The target was a bacterial translation elongation factor EFTu/EF1A C-terminal domain-containing protein.

Target sequence: MIGTDENRAVLHVEVIFWGGKRKSPPSLVSGKYSPHFVVTGTTEYLGVCFLDGTERCAFDETALGNAQPLYPDTIDYAPLENNAEFLIYEGAKVVGKGRVLGRTVPYQVKQQRK

Starting minibinder: NEEEELSEEELDRASRIANEFIHEARGIKSIIELNRAMALFLKKYGKNDKVIQKYLEEAYPVGKKIVLKALQ

Computed backbone of the complex, before any changes:
Amino acid sequence: MIGTDENRAVLHVEVIFWGGKRKSPPSLVSGKYSPHFVVTGTTEYLGVCFLDGTERCAFDETALGNAQPLYPDTIDYAPLENNAEFLIYEGAKVVGKGRVLGRTVPYQVKQQRK
Amino acid sequence: NEEEELSEEELDRASRIANEFIHEARGIKSIIELNRAMALFLKKYGKNDKVIQKYLEEAYPVGKKIVLKALQ
């Protein structure tokens, strides 16, 4: 899937962050939160950056987010298919879990294709 | 024994740096090269920053597993 428009698709996800090391869940709207997703049953670390989502996440509560692949030219994001379940990593730390609700190919990427 | 509250910004930055190390491990073909990469990350980001040092030290085993799997 590397080199396709689908590998750049924005991932629509639901996520739950677990308490522990942080006083509050990360911001999904800052543009600066870039965790790894690891799909259940796999070992691949799939880097993403949250574009927006639920503004005030609470621990142990479902939040919605839109995450963009960080490395679409070198990593295959196909494992994040609809209904895929994943763990959320900050470095080596597991900080939550999520599920893919859908994917949307960005309009800008389609215009760059001939 | 010192426990400090970490700001959201400190956690996000430390997490991003550790994730960059893990991402770079995907292209590394030997443990010697991985150790060189860790030393460079620690020198560049971890100097006088115990949070980043901890995040990178915890990320090293993840990077090592990635490299060893690629050698198989």

All structures and binding changes described here were predicted by computer, not measured at the bench.

## Candidate 1: D12→N

D12, on the binder's first helix, formed a salt bridge with target R22. With D12→N, predicted affinity rose, and this candidate became the incumbent, the design to beat. N12 hydrogen-bonded to R22 and lay against target Y33, while binder E8 gained contact with target P26. A neutral amide apparently held the arginine well without needing a charge.

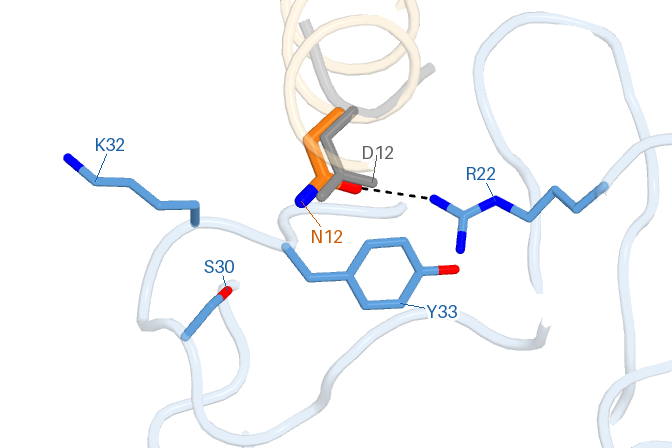
D12→N, with the old side chain gray, the new one orange, and target R22, S30, K32 and Y33 blue. The close-ups each come from a single predicted structure, whose polar contacts are dashed; the description keeps to bonds found in a majority of the models.

## Candidate 2: S15→A and Y55→M

Binder S15, on helix 1, rested against target E90, and Y55, on helix 3, hydrogen-bonded to target K93. Binding was expected to be stronger than the incumbent's, so both mutations were kept. A15 still met E90, while M55 only grazed target E90 and G91. Neither hydroxyl seemed essential, but the contacts did not explain the gain or show which mutation supplied it.

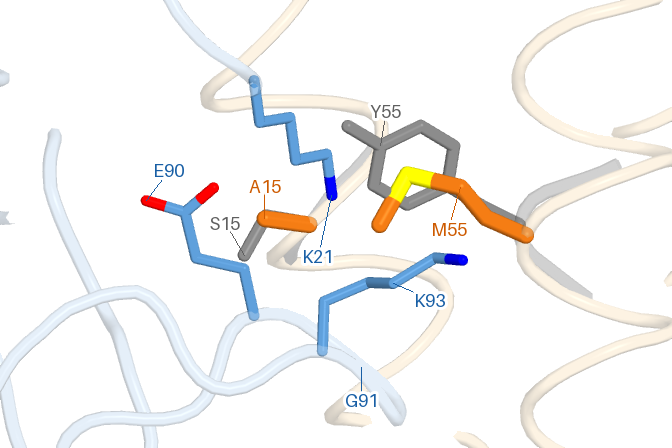
S15→A and Y55→M, with target K21, E90, G91 and K93.

## Candidate 3: E8→S

E8, early in helix 1, lay against target P26 and S27 and hydrogen-bonded to the S27 backbone. Against E8→S, the incumbent was predicted to be much the better binder. The pose shifted, leaving S8 just brushing target Y33. Serine was probably too short to hold that loop as glutamate had.

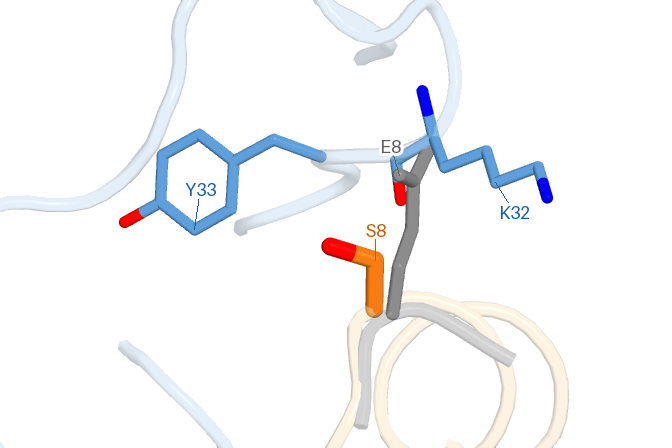
E8→S near target K32 and Y33, with the old binder superimposed on the new pose.

## Candidate 4: N12→D and R26→L

Binder N12 contacted target R22 and Y33; R26, farther along helix 1, paired with target E44 and leaned on I75. Modelled affinity fell sharply with the two mutations. No reliable binding arrangement emerged. The starting design had docked with D12, which cast suspicion on leucine beside acidic E44, but R26→L was never tested alone.

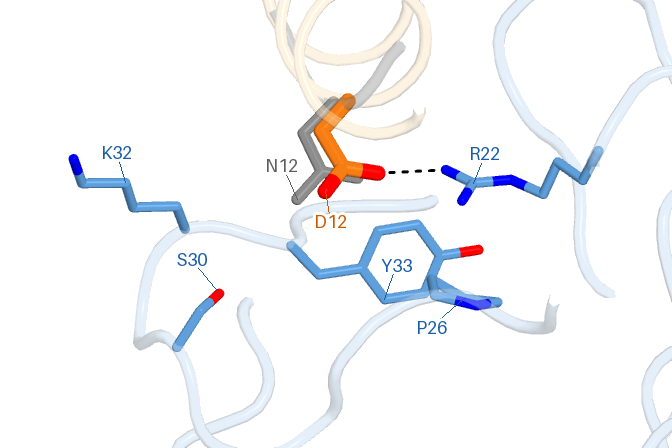
N12→D, with target R22, P26, S30, K32 and Y33.

## Candidate 5: N19→D

N19, midway along helix 1, hydrogen-bonded to the target backbone at S34 and G91. It also lay against target H36 and bonded to it through its own backbone. For N19→D, expected binding was far weaker than the incumbent's. The binder could not be placed with confidence. Aspartate keeps asparagine's shape but lacks its hydrogen-bond donor, and likely brought an unsatisfied charge against the target backbone.

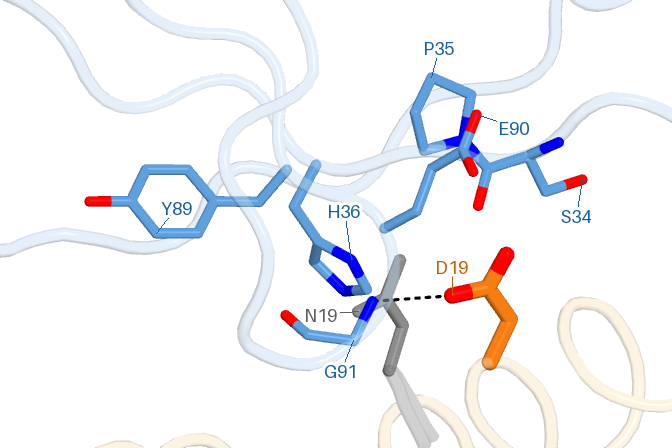
N19→D, with target S34, H36, Y89 and G91.

## Candidate 6: N12→E

Binder N12 hydrogen-bonded to target R22 and touched Y33. The incumbent was predicted to bind far better than the N12→E variant. Yet E12 kept both neighbours, both it and binder E8 formed salt bridges with R22, and binder R16 reached target K32 and S34. Meanwhile E8 lost target S27, and binder L11 lost R22. Those losses may have outweighed the new charge pairs.

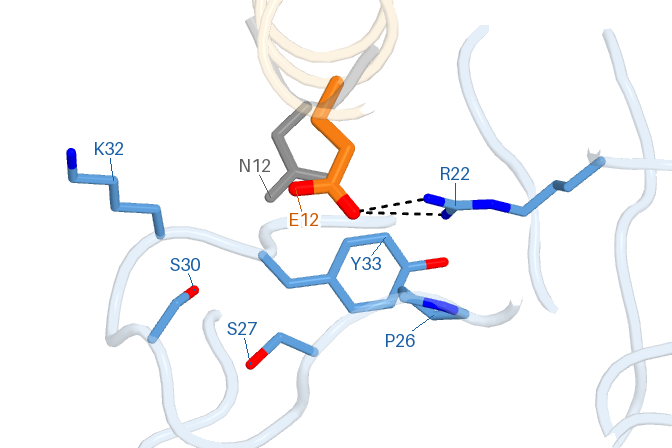
N12→E, with target R22, S27, K32 and Y33.

## Candidate 7: E58→R

E58, on helix 3, formed a salt bridge with target K93. With E58→R, computed affinity dropped far below the incumbent's. The docking became uncertain, plausibly because a long, positive side chain now faced the lysine.

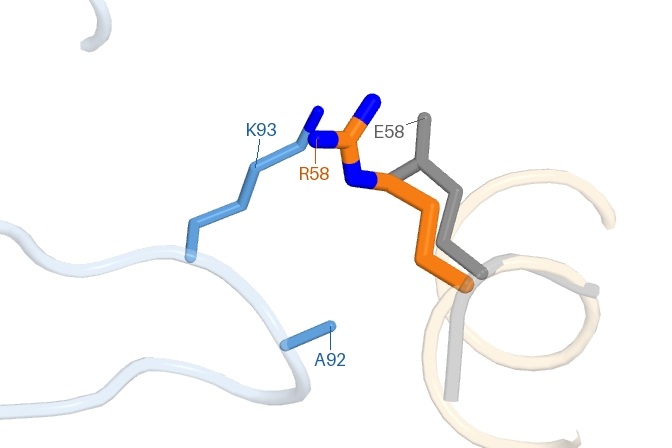
E58→R superimposed on the earlier pose, with target A92 and K93.

## Candidate 8: K69→L

K69, near the end of helix 3, hydrogen-bonded to target T43. For K69→L, expected binding was on par with the incumbent's, and lysine was retained. L69 made no lasting target contact, suggesting that the hydrogen bond had contributed little.

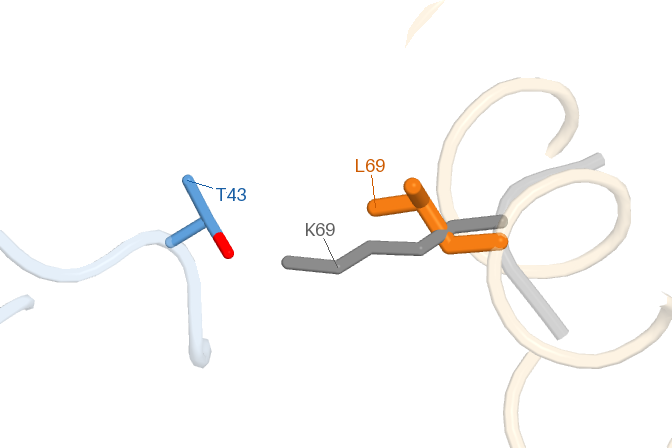
K69→L, with target T43.

## Candidate 9: E3→K and E8→L

Binder E3, in the opening loop, had no consistent partner, whereas E8 held target P26 and S27. The incumbent was predicted to outperform this candidate by a wide margin. No dependable pose was found. Leucine's side chain could not replace the hydrogen bond to S27, a possible cause consistent with E8→S, though E3→K may also have contributed.

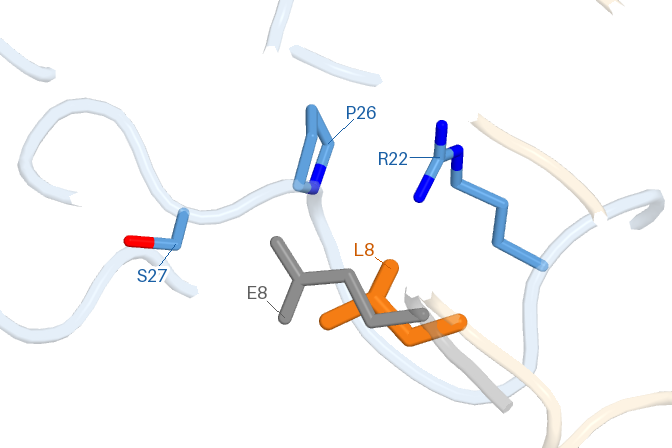
E8→L superimposed on the earlier pose, with target R22, P26 and S27.

## Candidate 10: N19→K

Binder N19 sat against target H36, bonded to the backbone of S34 and G91. With N19→K, predicted affinity fell steeply. The binder's placement was unresolved. Lysine can donate hydrogen bonds, but its length and charge probably did not suit a site that fitted a compact amide.

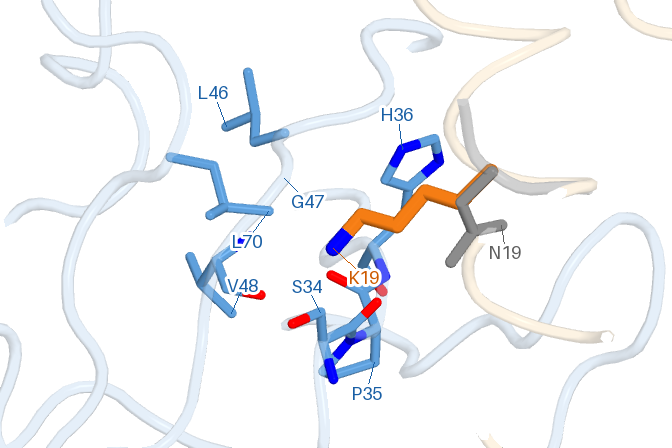
N19→K superimposed on the earlier pose, with target S34, P35, H36 and L70.

## Candidate 11: R26→Q

Binder R26 formed a salt bridge with target E44 and rested on I75. For R26→Q, binding was expected to be far stronger, and this became the incumbent. Q26 lay against target Y45 and hydrogen-bonded to its backbone. Binder I66 also reached Y45, while N12 and N19 gained hydrogen bonds to the target backbone at K32 and Y89, respectively. The shorter, neutral side chain seemed to let helix 1 seat better along its length.

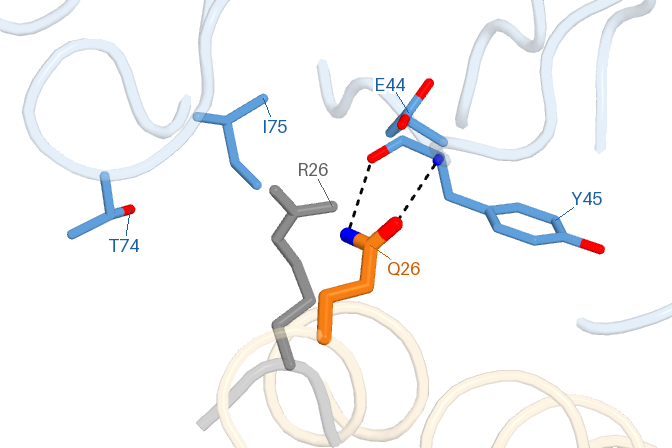
R26→Q, with target E44, Y45, T74 and I75.

## Candidate 12: E58→F

In the new incumbent, binder E58 only skimmed target A92 and K93. Against E58→F, the incumbent remained by far the better predicted binder. The variant had no trustworthy pose, which the loss of such light contacts hardly explained. As with arginine, added bulk or the loss of negative charge near K93 may have mattered.

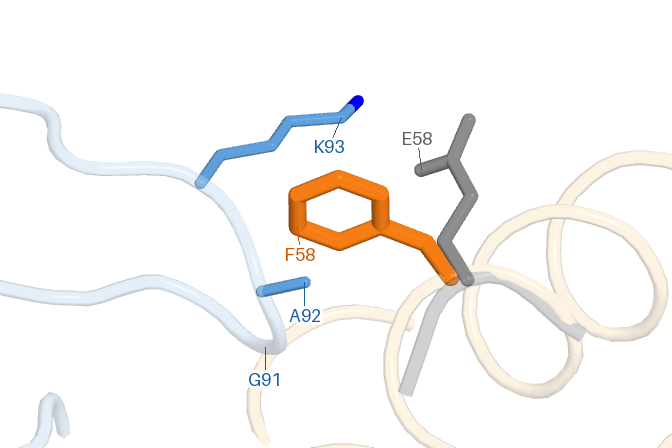
E58→F superimposed on the earlier pose, with target G91, A92 and K93.

## Candidate 13: N19→Y and A59→Y

Binder N19 now bonded to the target backbone at S34, Y89 and G91, while A59, on helix 3, lightly touched target A92. With tyrosine at both positions, modelled affinity plunged. No convincing complex emerged. Either ring could have crowded the interface, although the earlier mutations of N19 suggested that losing its amide would have been enough.

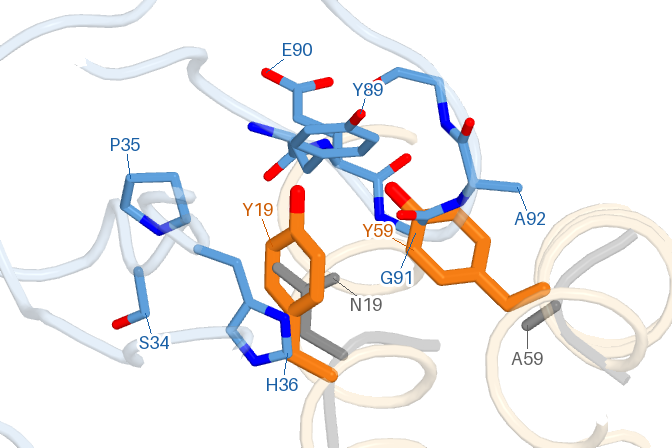
N19→Y and A59→Y superimposed on the earlier pose, with target S34, H36, Y89, G91 and A92.

## Candidate 14: K43→E

K43, on the binder's second helix, had no persistent contact with the target. For K43→E, expected binding matched the incumbent's, and the mutation was not kept. E43 found no partner either, so the charge reversal was presumably too remote to matter.

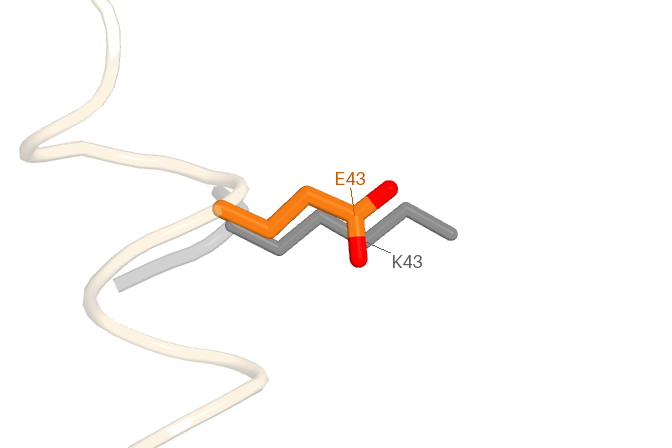
K43→E, with no target residue near enough to draw.

## Candidate 15: E20→R and K54→S

Binder E20, on helix 1, grazed target Y71, and K54, on helix 3, sat near the similarly charged target K21. This candidate was predicted roughly to equal the incumbent, which stayed. R20 still only grazed Y71, and S54 had no regular partner. Binder E5 gained target K23, and binder R16 gained target K32 and S34, but N12 lost its bond to the K32 backbone. These changes, and any relief of repulsion, may have been minor or cancelled out.

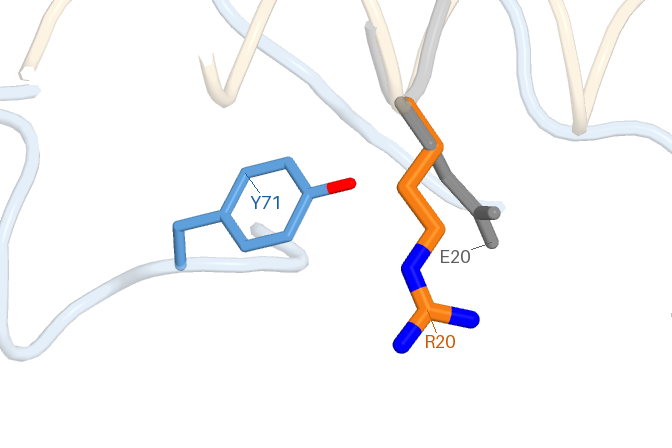
E20→R, with target Y71.

## Candidate 16: N19→L

Binder N19 linked the backbone of target S34, Y89 and G91 beside H36. With N19→L, computed affinity fell a long way. Leucine nestled among target S34, P35, H36, L70 and Y71, but the hydrogen bonds were gone. Binder R16 and Q26 picked up target L70 and I75, respectively, while E8 lost target S27. Extra packing apparently could not replace the amide's bonds.

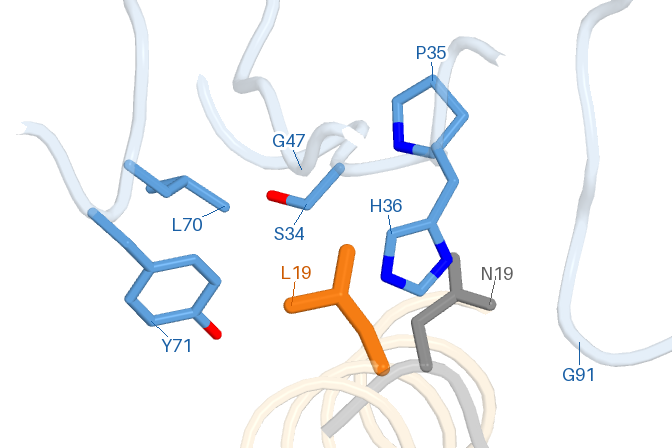
N19→L, with target S34, P35, H36, L70 and Y71.

## Candidate 17: N19→I

N19→I replaced the same backbone-bonding amide on the binder with a β-branched hydrocarbon. The incumbent was predicted to be the far stronger binder. The variant's position on the target was uncertain. Isoleucine's side chain cannot hydrogen-bond, and its branch may also have fitted poorly beside target H36.

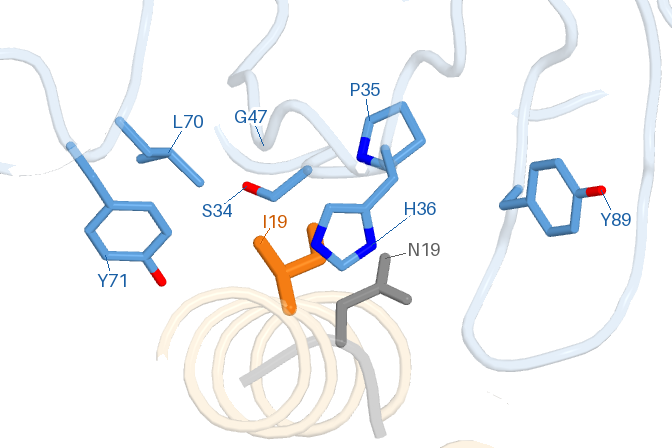
N19→I superimposed on the earlier pose, with target S34, H36, Y71 and Y89.

## The final design

The best design was candidate 11, carrying D12→N, S15→A, R26→Q and Y55→M. Its interface was modelled with confidence, and its predicted binding was far stronger than the starting design's.

Final sequence: NEEEELSEEELNRAARIANEFIHEAQGIKSIIELNRAMALFLKKYGKNDKVIQKMLEEAYPVGKKIVLKALQ

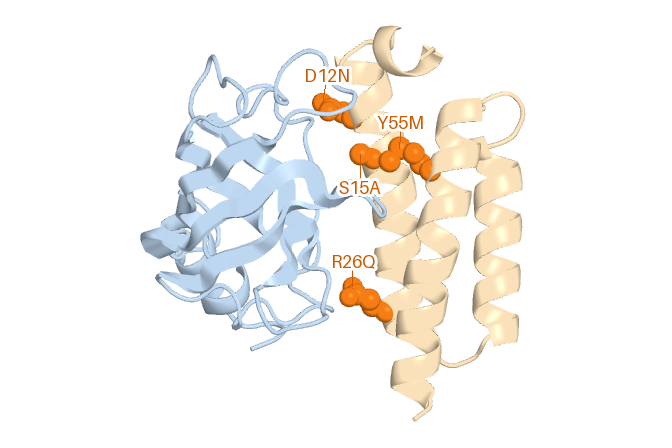
The final complex, with the target pale blue, the binder pale orange, and side chains that differ from the start as orange spheres.

## What the target wanted

The predictions favored neutral amides along helix 1 that hydrogen-bonded to the target's backbone. Binder N19, reaching target S34, Y89 and G91, was the clearest case: acidic, basic and hydrophobic replacements all fared far worse. At binder position 12, beside target R22, K32 and Y33, asparagine was preferred to either acid. At position 26, glutamine against target Y45 was preferred to arginine. At both positions, a salt bridge proved a poor guide to predicted affinity.

The predictions also favored glutamate at binder position 8, long and polar enough to reach the target's S27 backbone, and at position 58, near target K93, where arginine and phenylalanine were both costly. Binder L11, I22, H23, V62 and I66 supplied packing, much of it around target Y45, but were never varied, and A15 and M55 were supported only as a pair. Binder positions 20, 43, 54 and 69 tolerated the changes tried. The main thing to avoid was giving up a hydrogen bond to the target's backbone in exchange for charge or hydrophobic bulk.